Student: The target is a bacterial toxin of the type II toxin-antitoxin RelE/ParE family. Its mostly helical site mixes oily side chains with polar ones, so how can a nanobody cover the former without stranding the latter away from water?

The target sequence is: MIISFKHKGLQAFFETGSTAGIQPKHAQKLHLLLTTLNMVSDVAEMDMPGWNLHPLKGDLSGHWSVKVNANWRLTFKFENGDAEIVNYQDYH

The starting nanobody is: EVQLVESGGGLVQPGRSLTLSCAASGFTVSENEMGWYRQAPGKQRELVAAIGNKMTSYADSVKGRFTISRDNAKNSIYLQMNSLRPEDTALYYCAAYVFSERRLYWGQGTQVTVSS

Tutor: We can compare variants, numbering each chain sequentially instead of by antibody convention. All structures and effects on binding here are computed, not measured.

Student: Is binding lost with the substitution M55I in the binder's CDR2?

Tutor: No, a gain is predicted, and this becomes the best design so far. Isoleucine lies against target F13, A27, Q28 and H31, just as methionine does, so its stiffer, branched shape may simply fit better. Elsewhere, binder E46 and L47 reach target M48 and T35, while binder R45 and F99 leave target M39 and E15.

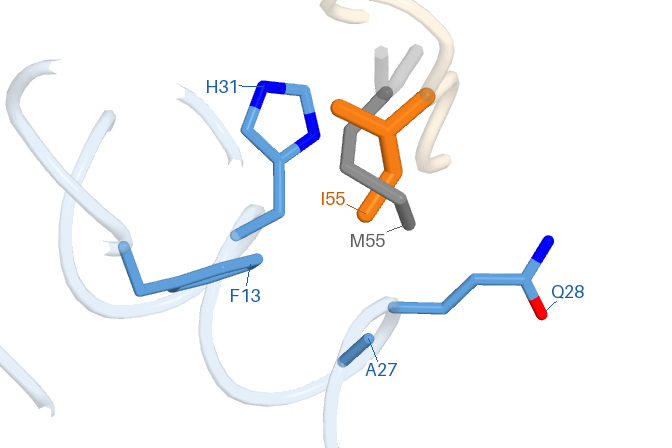
M55I is shown with the old side chain in gray, the new one in orange, and target F13, A27, Q28 and H31 in blue. Throughout, dashed lines are the polar contacts of just the one model drawn; the text goes by what most predictions agree on, which may be fewer bonds.

Student: Do I55D, S57T and R102S together strengthen binding?

Tutor: No, predicted binding gets far weaker. Beforehand, binder I55 fills its patch, S57 hydrogen-bonds to target H31, and binder R102 grazes target M1. The variant cannot be placed reliably, so its contacts are unknown. A charge beside target F13 may be costly, but this trial cannot separate the substitutions.

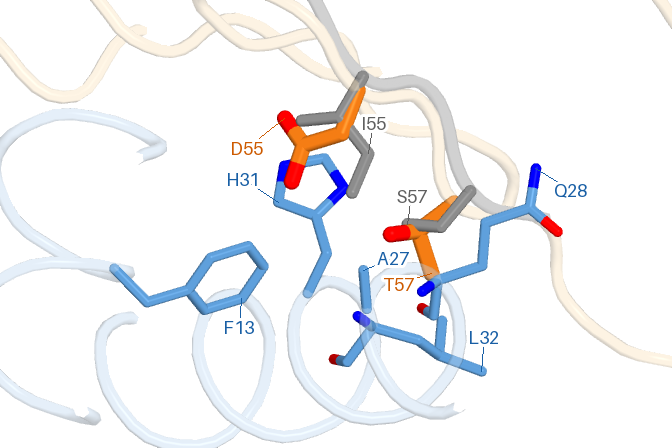
I55D and S57T are laid onto the earlier pose beside target F13, A27, Q28, H31 and L32.

Student: Is binding enhanced by R102L in CDR3?

Tutor: No, it is diminished in the prediction. Arginine and leucine both merely brush target M1, so the contacts do not explain the loss.

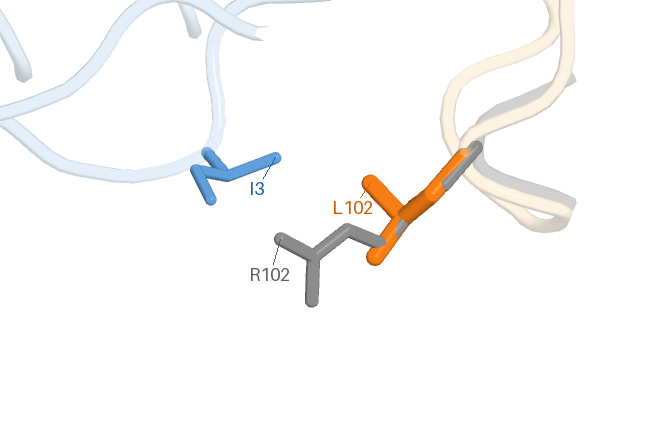
R102L is shown with target I3.

Student: Does Y97S give better affinity than the best design so far has?

Tutor: No, poorer affinity is expected. In CDR3, binder Y97 rests against target M1 and N38. Serine hydrogen-bonds to N38 instead, which apparently does not repay the loss of a broad aromatic surface.

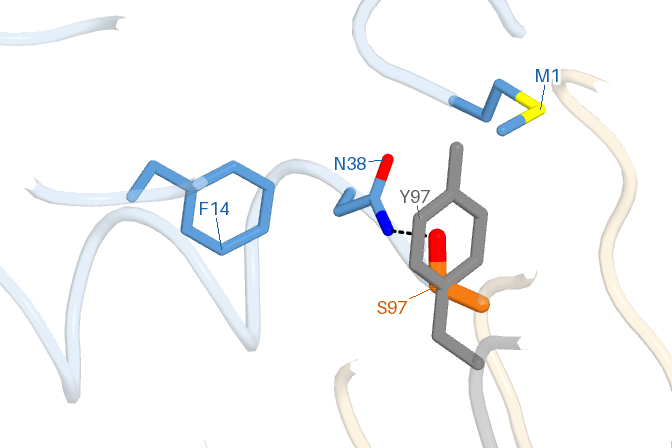
Y97S is shown with target M1, F14 and N38.

Student: Is binding lost with G52H, N53R and T56Q, all in CDR2?

Tutor: No, predicted binding improves, and all three are carried forward. Binder G52 hardly reaches target H31, whereas histidine lies against E15, T16 and H31. Binder R53 loses the asparagine's hydrogen bond to the backbone of target T16, and position 56 loses its backbone bond to target Q28. The added histidine surface may outweigh those losses, though its effect is not isolated.

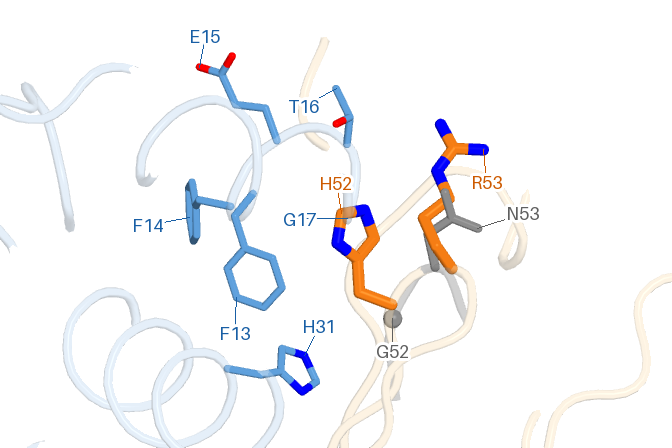
G52H and N53R are shown with target residues including E15, T16, G17 and H31.

Student: Does I55D alone strengthen binding?

Tutor: No, modelled binding gets much weaker. Aspartate still meets target F13 and H31, but loses isoleucine's contacts with A27 and Q28. A carboxylate is expensive to pull out of water, and this partly oily patch probably offers little in return.

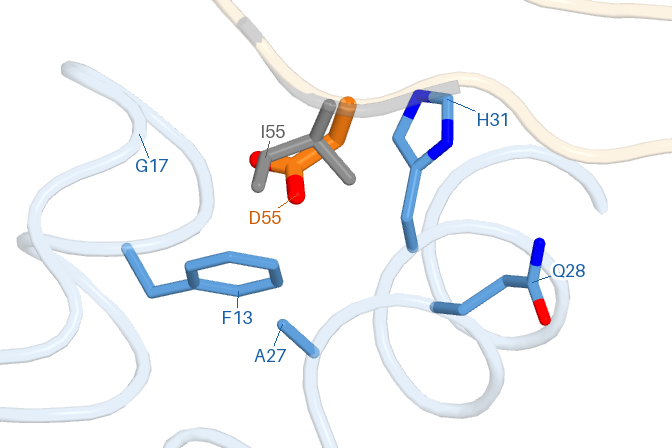
I55D is shown with target F13, G17, A27, Q28 and H31.

Student: Is binding enhanced by the CDR3 variant with Y97A, F99Y and R103H?

Tutor: No, it is predicted to be greatly diminished. Binder Y97 covers target F14 and N38, while alanine meets only M39. Binder F99 lies against target F14 and E15, while tyrosine finds no lasting contact. Position 103 skims target M1 either way. Uncovering target F14 is a plausible cause, but no single substitution can be blamed.

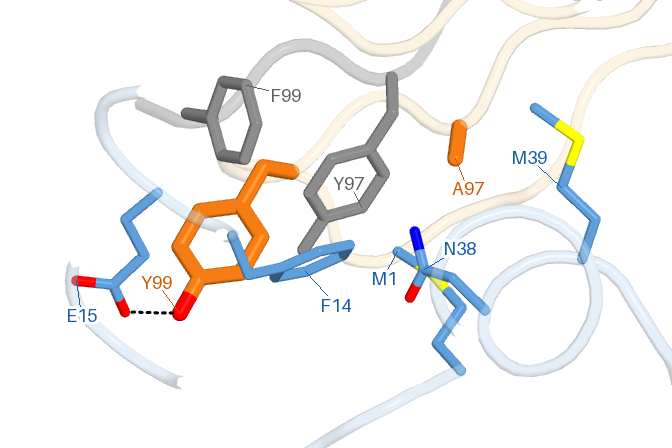
Y97A and F99Y are shown with target M1, F14, E15, N38 and M39.

Student: Do E33Q, I55N and Y97H improve on the affinity of the best design so far?

Tutor: No, computed affinity is far poorer. Binder E33, in CDR1, hydrogen-bonds to target H31 and T35, and glutamine keeps neither bond. Binder N55 bonds to the backbone of target G17 but leaves A27 and Q28. Binder H97 retains target F14 and bonds to N38. The new polar contacts seem unable to offset the combined losses.

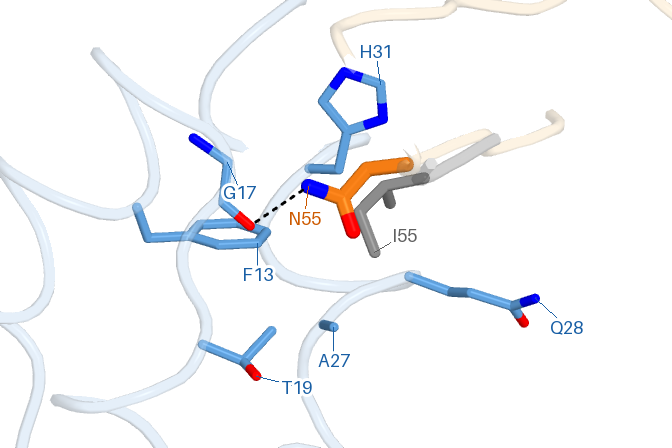
I55N is shown with target residues including F13, G17, A27, Q28 and H31.

Student: Is binding lost with Q56T, which restores the starting threonine?

Tutor: No, it is preserved in the prediction, and the best design so far keeps Q56. Either residue only grazes target Q28 and H31. This suggests that the earlier CDR2 gain comes from G52H, N53R or both.

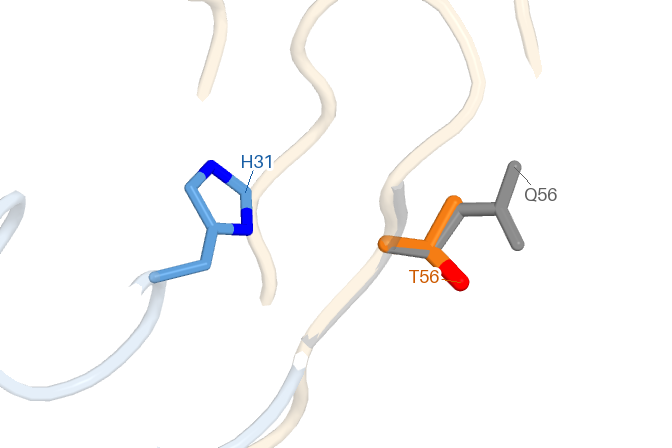
Q56T is shown with target H31.

Student: Do E33P, A50V and Y97F strengthen binding?

Tutor: No, far weaker binding is expected. No dependable arrangement of the complex emerges, so we can only reason from the old contacts. Proline cannot reproduce binder E33's bonds to target H31 and T35, valine might crowd T35 where alanine fits, and phenylalanine removes a hydroxyl from the ring covering target F14 and N38. Any of these could contribute.

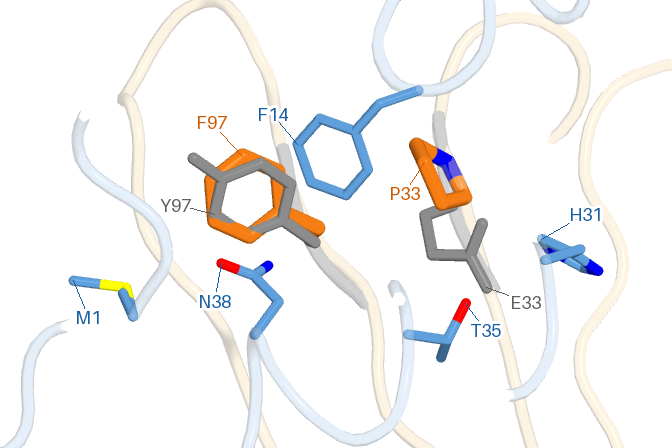
Y97F and E33P are laid onto the earlier pose beside target M1, F14, H31, T35 and N38.

Student: Is binding enhanced by the S57Y variant?

Tutor: No, predicted binding is sharply diminished. The small binder S57 sits against target H31 and L32 and hydrogen-bonds to H31. Tyrosine makes no stable contact, and the nanobody docks differently. The ring is probably too large for the space that serine occupies.

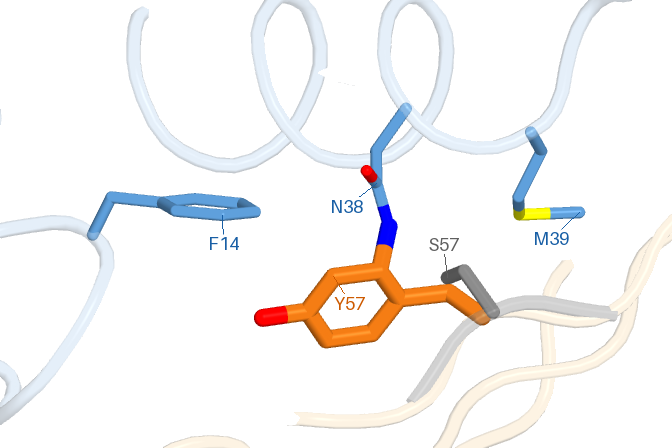
S57Y is shown with the old binder laid onto the new pose, along with target F14, N38 and M39.

Student: Do E33D, H52G and Q56T give better affinity than the best design so far has?

Tutor: No, modelled affinity is poorer. Aspartate keeps glutamate's charge but loses the bonds to target H31 and T35, perhaps because it is a carbon shorter. Glycine gives up histidine's packing against target E15, T16 and H31. Since Q56T alone changes little, the other two are the likelier causes.

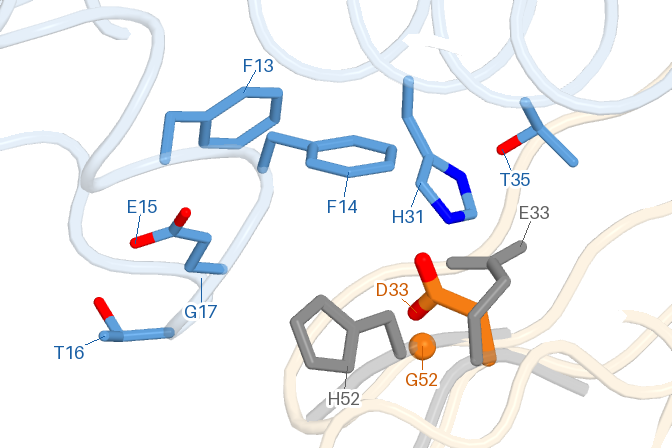
H52G and E33D are shown with target residues including E15, T16, H31 and T35.

Student: Is binding lost with L104N in CDR3?

Tutor: No, a gain is computed, making this the best design so far. Leucine leans on target M1, whereas asparagine lies against M39 and hydrogen-bonds to the backbone of N38. Binder E46 also regains target M48. The new side chain may settle more comfortably at this end of the target helix.

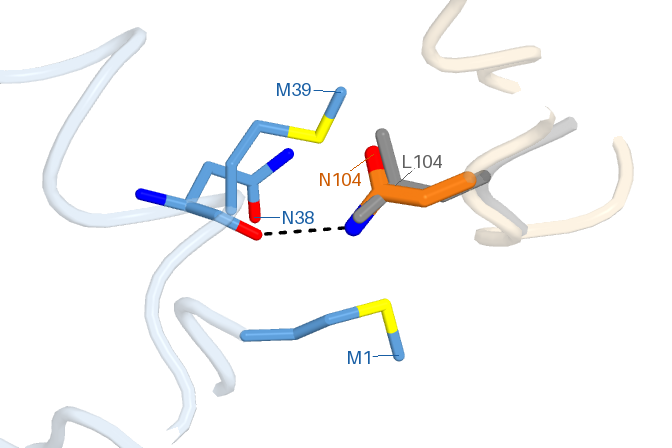
L104N is shown with target M1, N38 and M39.

Student: Do I55V, Q56T and Y97E strengthen binding?

Tutor: No, predicted binding becomes far weaker. Binder position 55 loses target F13, A27 and H31, and neither it nor position 56 holds a contact. Binder E97 leaves the tyrosine's place at target F14 and N38 for another surface, meeting target H54 and Y91 and forming a salt bridge with R73. That pairing seems to reflect a displaced binder, since binder H52 and F99 lose contacts too.

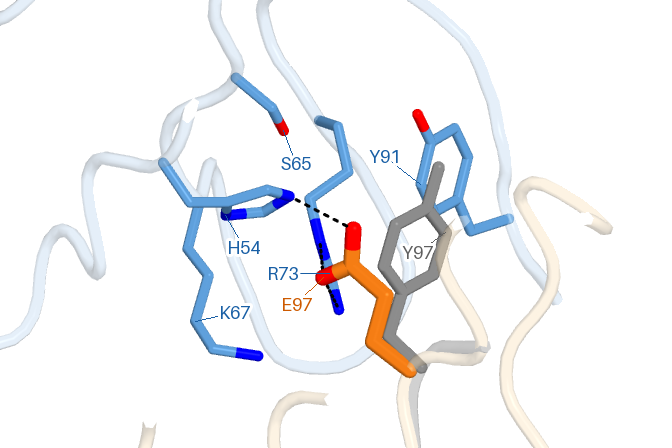
Y97E is shown with the old binder laid onto the new pose, along with target H54, S65, K67, R73 and Y91.

Student: Is binding enhanced by N104A?

Tutor: No, it is essentially unaltered in the prediction, so N104 stays. Alanine keeps the contact with target M39 but lacks the bond to N38, and binder Y97 slips off target F14. The hydrogen bond therefore looks dispensable, and the advantage of L104N may lie in removing leucine's oily bulk.

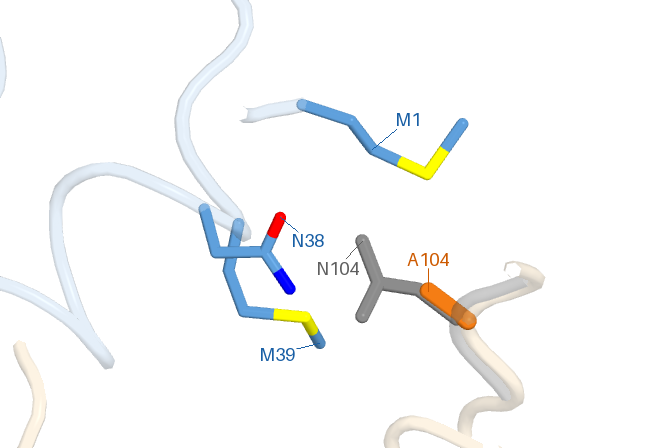
N104A is shown with target M1, N38 and M39.

Student: Do E33F, A50T and R103A give better affinity than the best design so far has?

Tutor: No, much poorer affinity is predicted. Phenylalanine touches target F14, H31 and T35 but cannot make glutamate's hydrogen bonds. Threonine adds target H31 to alanine's contact with T35, and binder position 103 still only brushes target M1. Covering polar groups while removing their partner may be the cost, though the substitutions are not separated.

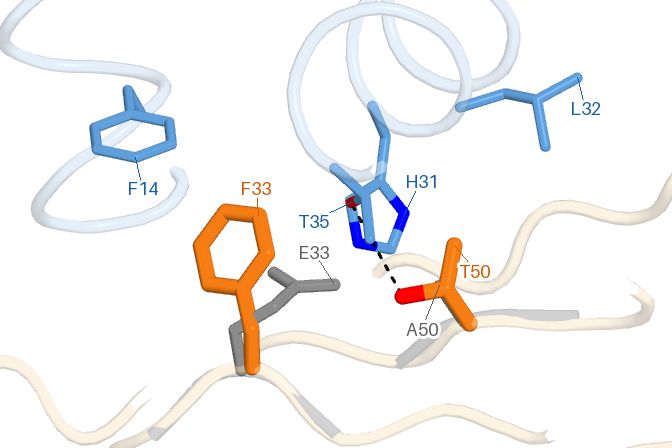
E33F and A50T are shown with target F14, H31, L32 and T35.

Student: Which design is best overall?

Tutor: The one carrying G52H, N53R, M55I, T56Q and L104N. Its predicted binding is far better than the start's, and its interface is modelled with confidence.

Its sequence is: EVQLVESGGGLVQPGRSLTLSCAASGFTVSENEMGWYRQAPGKQRELVAAIHRKIQSYADSVKGRFTISRDNAKNSIYLQMNSLRPEDTALYYCAAYVFSERRNYWGQGTQVTVSS

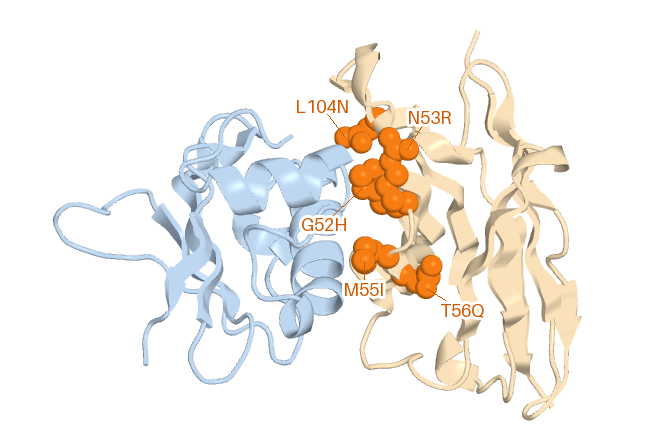
The whole final complex is shown with the target in pale blue, the binder in pale orange, and side chains that differ from the start as orange spheres.

Student: What does this target want from a binder?

Tutor: The predictions favor a closely fitted group around target H31. Binder E33 reaches it and target T35 with hydrogen bonds, a small serine at 57 supplies another, and histidine at 52 adds surface, although the evidence for 33 and 52 comes only from combined substitutions. They also favor isoleucine at 55 against target F13 and A27, and aromatic binder Y97 and F99 over target F14, with 97 the better supported. At 104, asparagine or alanine suits the spot beside target M39, which the binder's framework Y37 and W106 also cover.

They disfavor aspartate at 55, a large ring at 57, a small residue at 97 and, for unclear reasons, leucine at 102. Every variant replacing E33 also fares worse. Above all, they argue against giving up well-fitted packing merely to gain a hydrogen bond or salt bridge.